# Side-chain substitutions in a nanobody against the toxin RelE

The target is an addiction module toxin of the RelE family from Pseudomonadota, the toxic member of a bacterial toxin–antitoxin pair.

Target sequence: MTYSLRIRIEAEQDLSEAYHYYQDCRAGLGDEFLLCIEATLATITRQPSLYISVHRNVHRALIHRFPFGVFYFVEDDHIIVVAVMHMRRSPQFWRERVN

The site lies mainly on two helical stretches of RelE and a strand near its N terminus, where nonpolar side chains mingle with charged and polar ones. The binder is a nanobody (VHH).

Starting nanobody sequence: EVQLVESGGGVVQPGGSLRLSCAASGFDYGILNMHWVRQAPGKGPEWVSSIRSSGGPTLYADSVKGRFTISRDNSKNTLYLQMNSLRPEDTALYYCARTLTENPSDINLEQLLAYSSQGTLVTVSS

Co-folded model of the target and the binder:
């Protein structure tokens, strides 16, 4: 089973904001954050149904070490990442990006 | 708008060298892993090389190891491929790609075509 991964520009912006936040906290910490994101994206790509949906067809994968979730849905052979958000943020912020 | 623009291709004799460039704009280049992919006439796409957002580590297809060197300059949002000891089988259209992961299978050819207008053609012939 082969899926292609697509990251929407809004999710790339989420990653950029989180990356720079952690780099400002400590040099190298943003790099560690991105490695955890990469590991989670790899798991999503291999087994997109592994993570339970949180809203209709949108799934949330919690990343290791950092209080962030990766929000995605599956459309045909594509996995679409719509948000990467801190767990304390309101669901409205990613729901606006889908439907 | 997201753009990847390749350049530096041309016609060269076997054993020659070329340096390809890929200019990126419209996104945070510094957090993405970058790749070179090539497509020879009448063949499917072939992954060539990858480089992590931090500039290392680098990965190479067996067919190019020891001859090609990938590098990036994050201050200029530019990716490079130094190609030495070129062979006729290196003749191809070369594209750059961006991903959040190191896995080459995440490279999507449709996405390459959407962001790159042309690729850059390398022709190695006598």
């Amino acid at each position: 089973m082969t899926y292609s991964l697509r990251i929407r520009i809004e999710a790339e912006q989420d990653l950029s904001e989180a990356y720079h936040y952690y780099q400002d906290c400590r040099a190298g910490l943003g790099d560690e954050f991105l490695l955890c994101i990469e590991a989670t994206l790899a798991t999503i790509t291999r087994q997109p149904s592994l993570y339970i949906s949180v809203h209709r067809n949108v799934h949330r994968a919690l990343i290791h070490r950092f209080p962030f979730g990766v929000f995605y849905f599956v459309e045909d052979d594509h996995i679409i990442v719509v948000a990467v958000m801190h767990m304390r943020r309101s669901p409205q912020f990613w729901r606006e990006r889908v439907n | 708008e997201v753009q990847l623009v390749e350049s530096g291709g041309g016609v060269v004799q076997p054993g020659g060298s070329l340096r390809l460039s890929c200019a990126a704009s419209g996104f945070d280049y510094g957090i993405l892993n970058m790749h070179w992919v090539r497509q020879a006439p009448g063949k499917g796409p072939e992954w060539v090389s990858s480089i992590r957002s931090s500039g290392g580590p680098t990965l190479y297809a067996d067919s190019v190891k020891g001859r090609f060197t990938i590098s990036r300059d994050n201050s200029k949002n530019t990716l490079y491929l130094q190609m030495n000891s070129l062979r006729p089988e290196d003749t191809a259209l070369y594209y750059c790609a961006r991903t959040l992961t190191e896995n080459p299978s995440d490279i999507n050819l449709e996405q390459l075509l959407a962001y790159s207008s042309q690729g850059t053609l390398v022709t190695v012939s006598s």

Residues are numbered sequentially along each chain, not by an antibody scheme. Each candidate is made from, and compared with, the working design, meaning the best one up to that point. All structures and binding effects described here are computed, and only experiments could confirm them.

## I31P

The substitution I31P, in the nanobody's first complementarity-determining region (CDR1), is disfavored by the calculation. Ile31 rests against RelE's Leu15, Ser16, Tyr19 and Leu34, a largely hydrophobic patch. With proline, the nanobody has no reliable modelled position on the target. Proline offers less reach and restricts the backbone, and either effect could be responsible.

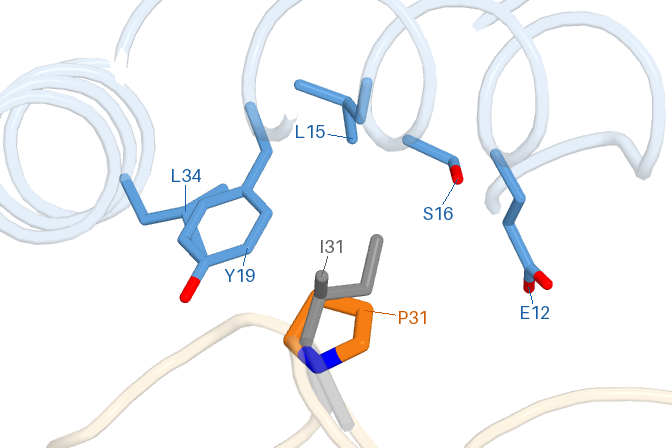
Close-up of I31P laid onto the earlier design's pose, with the old side chain gray, the new one orange, and RelE's Glu12, Leu15, Ser16, Tyr19 and Leu34 blue. Here and below, any dashes link polar atoms that lie close in one sampled model; the text goes by what most predictions agree on, which may be fewer bonds.

## I31L

With I31L, predicted binding is reduced. The packing of Ile31 around RelE's Leu15 and Tyr19 gives way to a complex whose geometry is uncertain. Leucine matches isoleucine in size and is similarly nonpolar, but it branches one carbon farther from the backbone. The patch therefore appears to discriminate by shape.

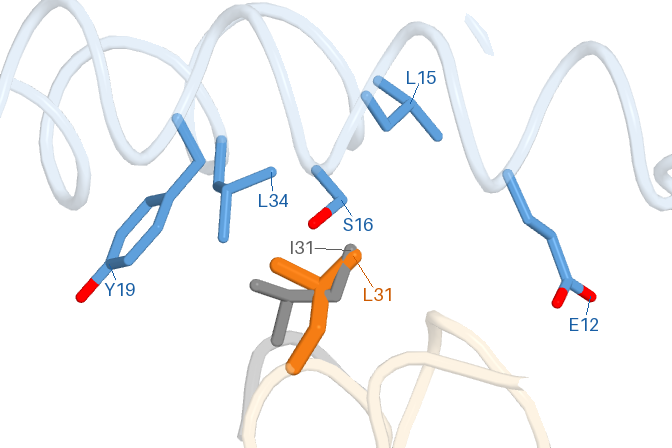
I31L is shown with RelE's Glu12, Leu15, Ser16, Tyr19 and Leu34.

## D28T

The candidate carrying D28T, also in CDR1, is a poorer predicted binder. Asp28 forms hydrogen bonds with RelE's Ser16 and His20 and lies against the serine, whereas the threonine variant cannot be placed with confidence. A carboxylate can accept hydrogen bonds through both oxygens, an arrangement that threonine's neutral hydroxyl probably cannot reproduce.

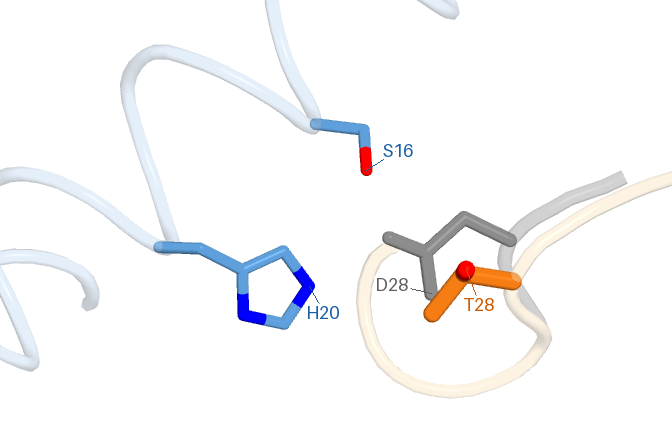
D28T is laid onto the earlier design's pose beside RelE's Ser16 and His20.

## R98N

R98N, at the base of CDR3, makes the nanobody less likely to bind, by the model. Arg98 forms a salt bridge with RelE's Glu12, and no dependable arrangement of the complex emerges once it is replaced. Asparagine is both shorter and uncharged, so loss of the ion pair is the likely cause.

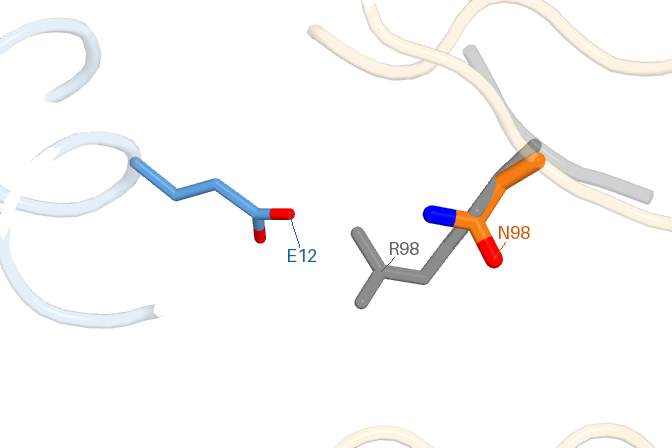
R98N is superimposed on the earlier design's pose, with RelE's Glu12.

## I31A

The calculation disfavors I31A. Alanine offers only a methyl group to the RelE surface that Ile31 covers, from Leu15 across to Leu34, and the nanobody's placement becomes uncertain. A side chain this small presumably leaves the patch unfilled. The starting sequence remains the working design.

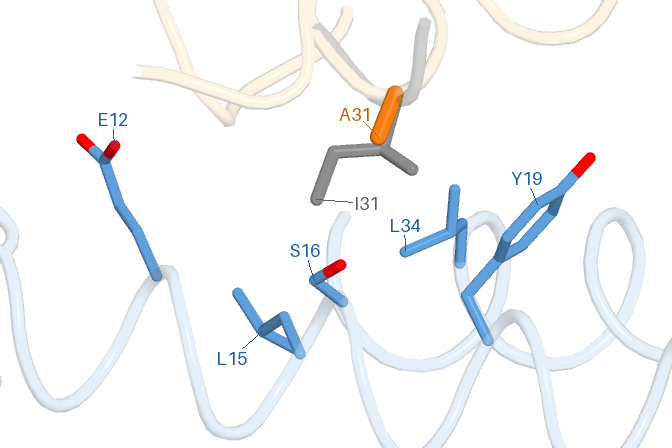
I31A is laid onto the earlier design's pose among RelE's Glu12, Leu15, Ser16, Tyr19 and Leu34.

## E102L

With E102L, in CDR3, predicted binding is greatly improved. Glu102 holds its negative charge close to that of RelE's Glu38. Leu102 is neutral, and its backbone forms a hydrogen bond with the same glutamate. Elsewhere on the nanobody, Arg52 comes to rest against the target's Leu35, and Gln111 gains a hydrogen bond to the backbone of the target's Leu5.

Relief of charge repulsion is the simplest explanation, and it may let the wider interface settle. Whether leucine suits this position better than other neutral residues is untested. E102L is carried forward.

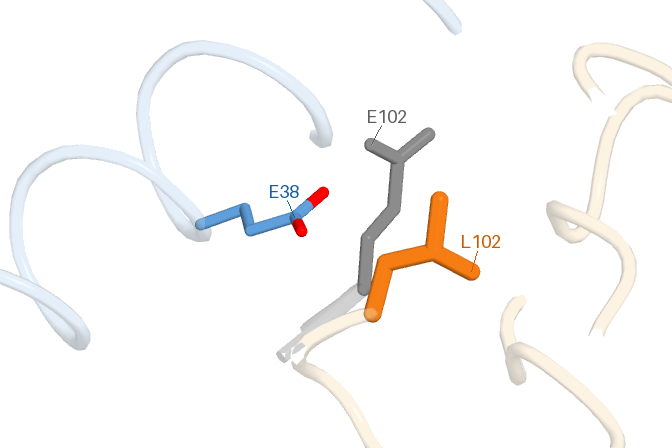
E102L is shown beside RelE's Glu38.

## N103Y

N103Y, at the next position in CDR3, yields a better predicted binder. Asn103 has no persistent contact with the target, and Tyr103 only grazes RelE's Glu38. Farther along the loop, the nanobody's Asn108 now meets the target's Ser4, while its Asp106 comes near the target's Glu38, a pairing of like charges that would ordinarily be unfavorable.

These contacts do not clearly explain the gain, which may come from a shift in the loop's conformation. The working design now carries E102L/N103Y.

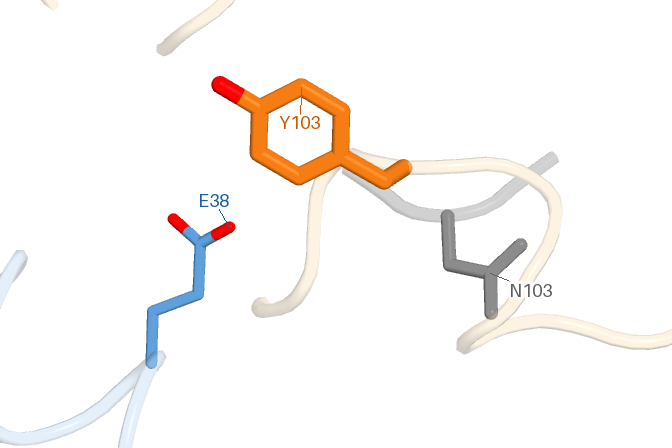
N103Y is shown with RelE's Glu38.

## D28P

By the model, the D28P candidate is less likely to bind. Pro28 lies against RelE's Glu12 and Ser16, and the nanobody's Leu32 also reaches that glutamate, but the hydrogen bonds from Asp28 to the target's Ser16 and His20 are gone. The added packing apparently fails to compensate. Taken with D28T, this suggests that aspartate's particular polar interactions matter here.

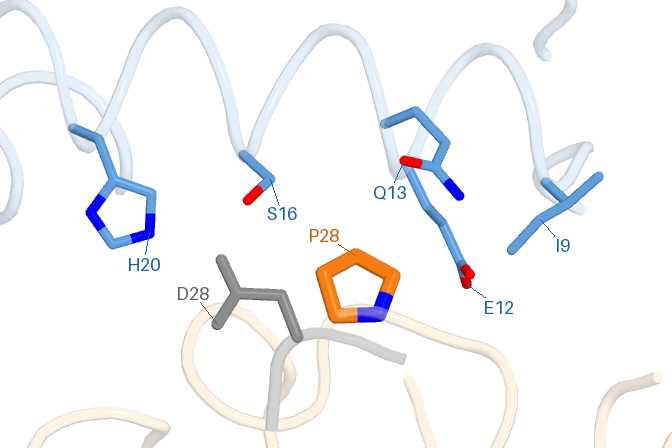
D28P is shown with RelE's Ile9, Glu12, Gln13, Ser16 and His20.

## L100N

The CDR3 substitution L100N is strongly disfavored by the calculation. Leu100 nestles among RelE's Ile7, Leu15 and Leu41, of which Asn100 retains only Ile7. Other parts of the loop change too: Thr101 loses its packing against the target's Glu38, and Asp106 leaves the target's Glu38 and Ala42, although Gln111 picks up contact with the target's Arg6.

Asparagine is not much smaller than leucine, but its amide needs hydrogen-bond partners that hydrocarbon side chains cannot supply. That mismatch probably accounts for much of the decline.

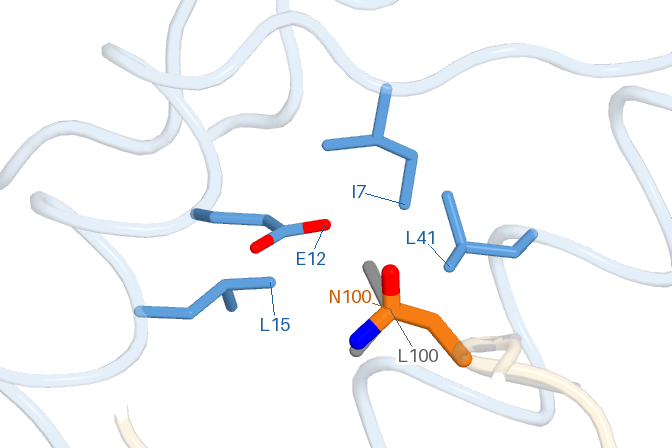
L100N is shown among RelE's Ile7, Glu12, Leu15 and Leu41.

## Y103P

Y103P reduces predicted binding. Tyrosine's glancing contact with RelE's Glu38 disappears, and proline finds no lasting partner. The nanobody's Asn108 loses contact with the target's Thr2 and Ser4, and its Asp106 is no longer near the target's Glu38.

The changes that accompanied N103Y are thus largely reversed, consistent with position 103 acting through the shape of the loop. Tyr103 stays in the working design.

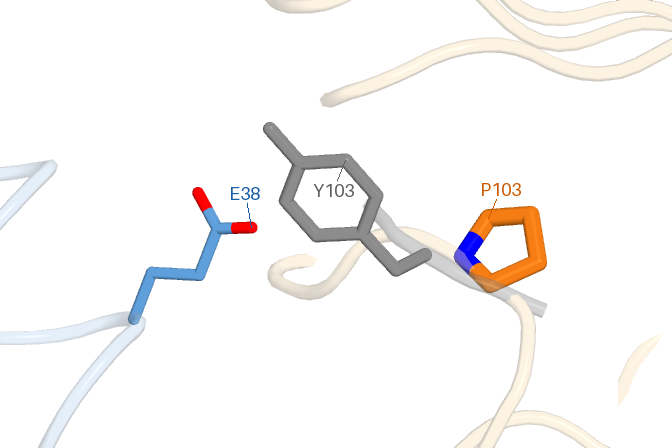
Y103P is shown with RelE's Glu38.

## Q111L

Predicted binding is essentially unchanged by Q111L, later in CDR3. Gln111 lies against RelE's Leu5 and hydrogen-bonds to its backbone, whereas Leu111 leans on the adjacent Arg6. The nanobody's Tyr115 gains a hydrogen bond to that arginine. Meanwhile, its Asp106 parts from the target's Glu38 and Ala42, and its Asn108 from the target's Thr2. Gains and losses may roughly cancel, and Gln111 is retained.

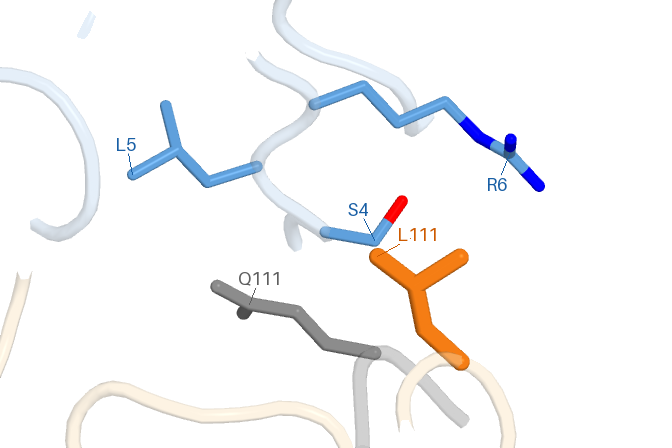
Q111L is shown alongside RelE's Ser4, Leu5 and Arg6.

## I31S

I31S gives a much poorer predicted binder. In place of isoleucine's fit against RelE's Leu15, Ser16, Tyr19 and Leu34, there is no well-defined complex, even with E102L/N103Y present. Serine is small and polar, which probably suits this surface badly. Together with proline, leucine and alanine, it points to a need for nonpolar bulk of a specific shape.

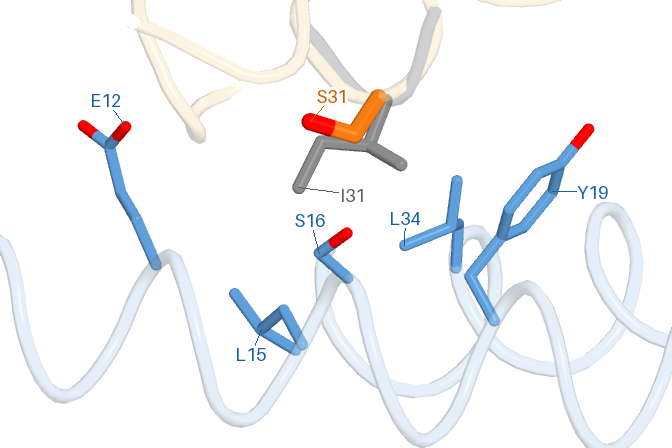
I31S is laid onto the earlier design's pose, with RelE's Glu12, Leu15, Ser16, Tyr19 and Leu34.

## P57T

The calculation neither favors nor disfavors P57T, in CDR2. Neither proline nor threonine keeps in contact with RelE, so the position plausibly tolerates the change because it lies outside the interface. The working design keeps Pro57.

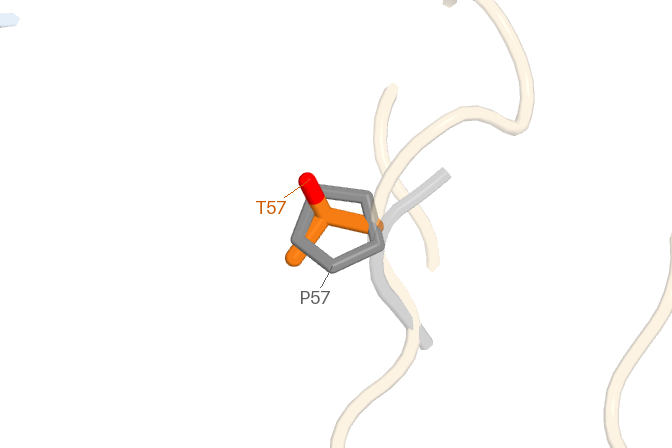
P57T is shown with no RelE residue close enough to be drawn.

## L100F

L100F makes the nanobody more likely to bind, by the model. Phe100 preserves leucine's contacts with RelE's Ile7 and Leu15 and exchanges the target's Leu41 for Glu12. The loop also loosens its association with RelE's Glu38, which loses the packing of nanobody Thr101, the backbone hydrogen bond from Leu102 and the nearby like charge of Asp106.

Set beside L100N, the result suggests that this part of the target prefers a hydrophobic side chain and has room for a broad ring. Reduced repulsion at Asp106 might help, but the same change accompanies L100N. L100F joins the working design.

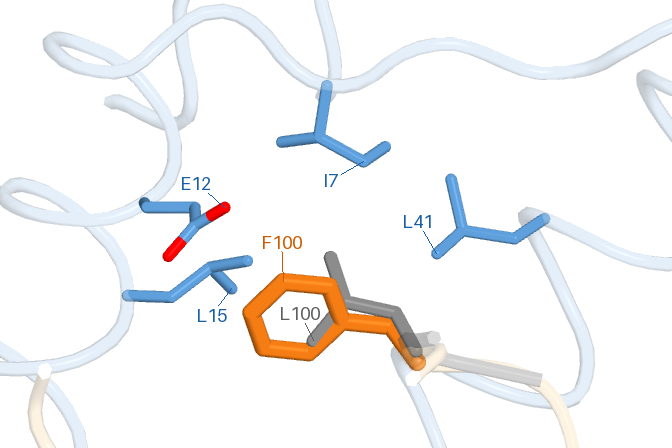
L100F is shown among RelE's Ile7, Glu12, Leu15 and Leu41.

## Q111W

The Q111W candidate is about as likely to bind as the working design, by the model. Trp111 lies against RelE's Ser4 and Arg6, giving up glutamine's packing and backbone hydrogen bond at the target's Leu5. As with leucine, new contact along the strand seems to stand in for what is lost. The substitution is not carried forward.

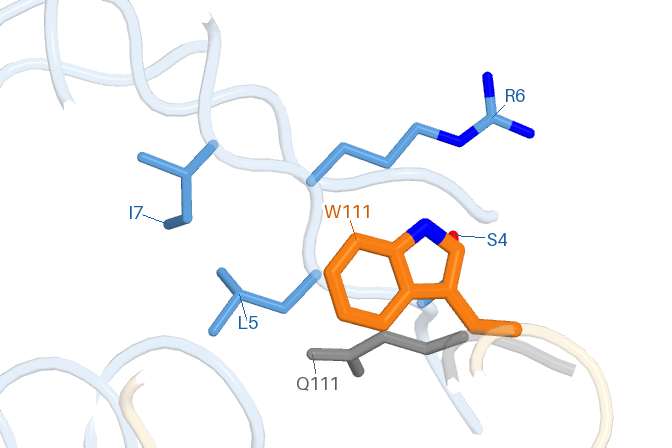
Q111W is shown alongside RelE's Ser4, Leu5, Arg6 and Ile7.

## S105F

S105F, in CDR3, leaves predicted binding about the same. Ser105 has no regular partner on the target, and Phe105 merely brushes RelE's Arg46. A hydrogen bond also appears between the nanobody's Asn33 and the target's Glu38, without evident benefit. The ring probably buries too little surface to matter, and Ser105 is kept.

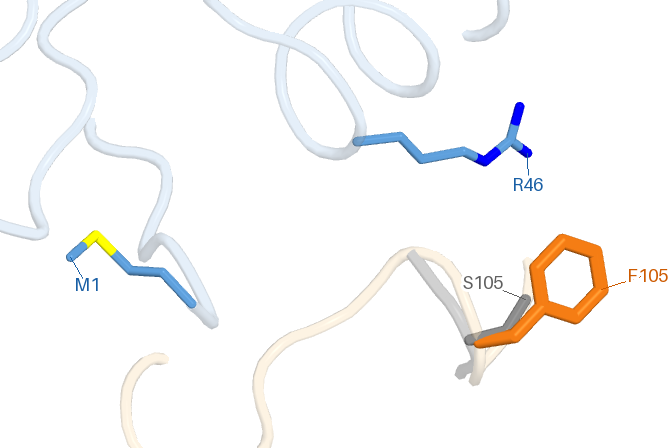
S105F is shown with RelE's Met1 and Arg46.

## The final design: L100F/E102L/N103Y

The best design overall carries L100F/E102L/N103Y, all in CDR3. It is a far better predicted binder than the starting nanobody, and its interface is modelled with confidence.

Final nanobody sequence: EVQLVESGGGVVQPGGSLRLSCAASGFDYGILNMHWVRQAPGKGPEWVSSIRSSGGPTLYADSVKGRFTISRDNSKNTLYLQMNSLRPEDTALYYCARTFTLYPSDINLEQLLAYSSQGTLVTVSS

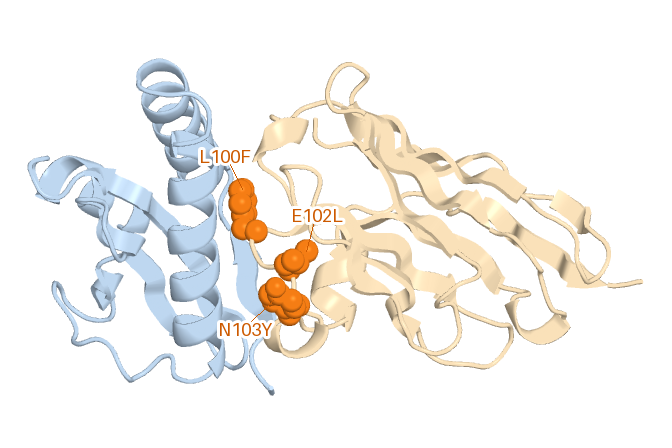
The whole final complex is shown with RelE pale blue, the nanobody pale orange, and the side chains that differ from the start as orange spheres.

## What RelE wants from a binder

The predictions favor a hydrophobic center built on nanobody positions 31 and 100, both of which touch RelE's Leu15. Position 31 does best with isoleucine, and even its isomer leucine falls short. Position 100 favors a large nonpolar side chain, with phenylalanine ahead of leucine. Beside it, Thr101 covers the target's Leu41.

Around this center, the predictions favor complementary polar groups: aspartate at position 28 for RelE's Ser16 and His20, and arginine at position 98 for RelE's Glu12. The final model also has salt bridges from nanobody Arg52 to the target's Glu38 and from nanobody Asp106 to the target's Arg46, although no substitution tests them. Neutral leucine is much preferred to glutamate at position 102, and tyrosine is preferred at 103, perhaps for its effect on the loop. Positions 57, 105 and 111 tolerate the substitutions tried but gain nothing from them.

The choices to avoid, by these predictions, are a negative charge at position 102 next to RelE's Glu38, small or polar side chains in the hydrophobic center, loss of the polar partners at 28 and 98, and proline at 28, 31 or 103.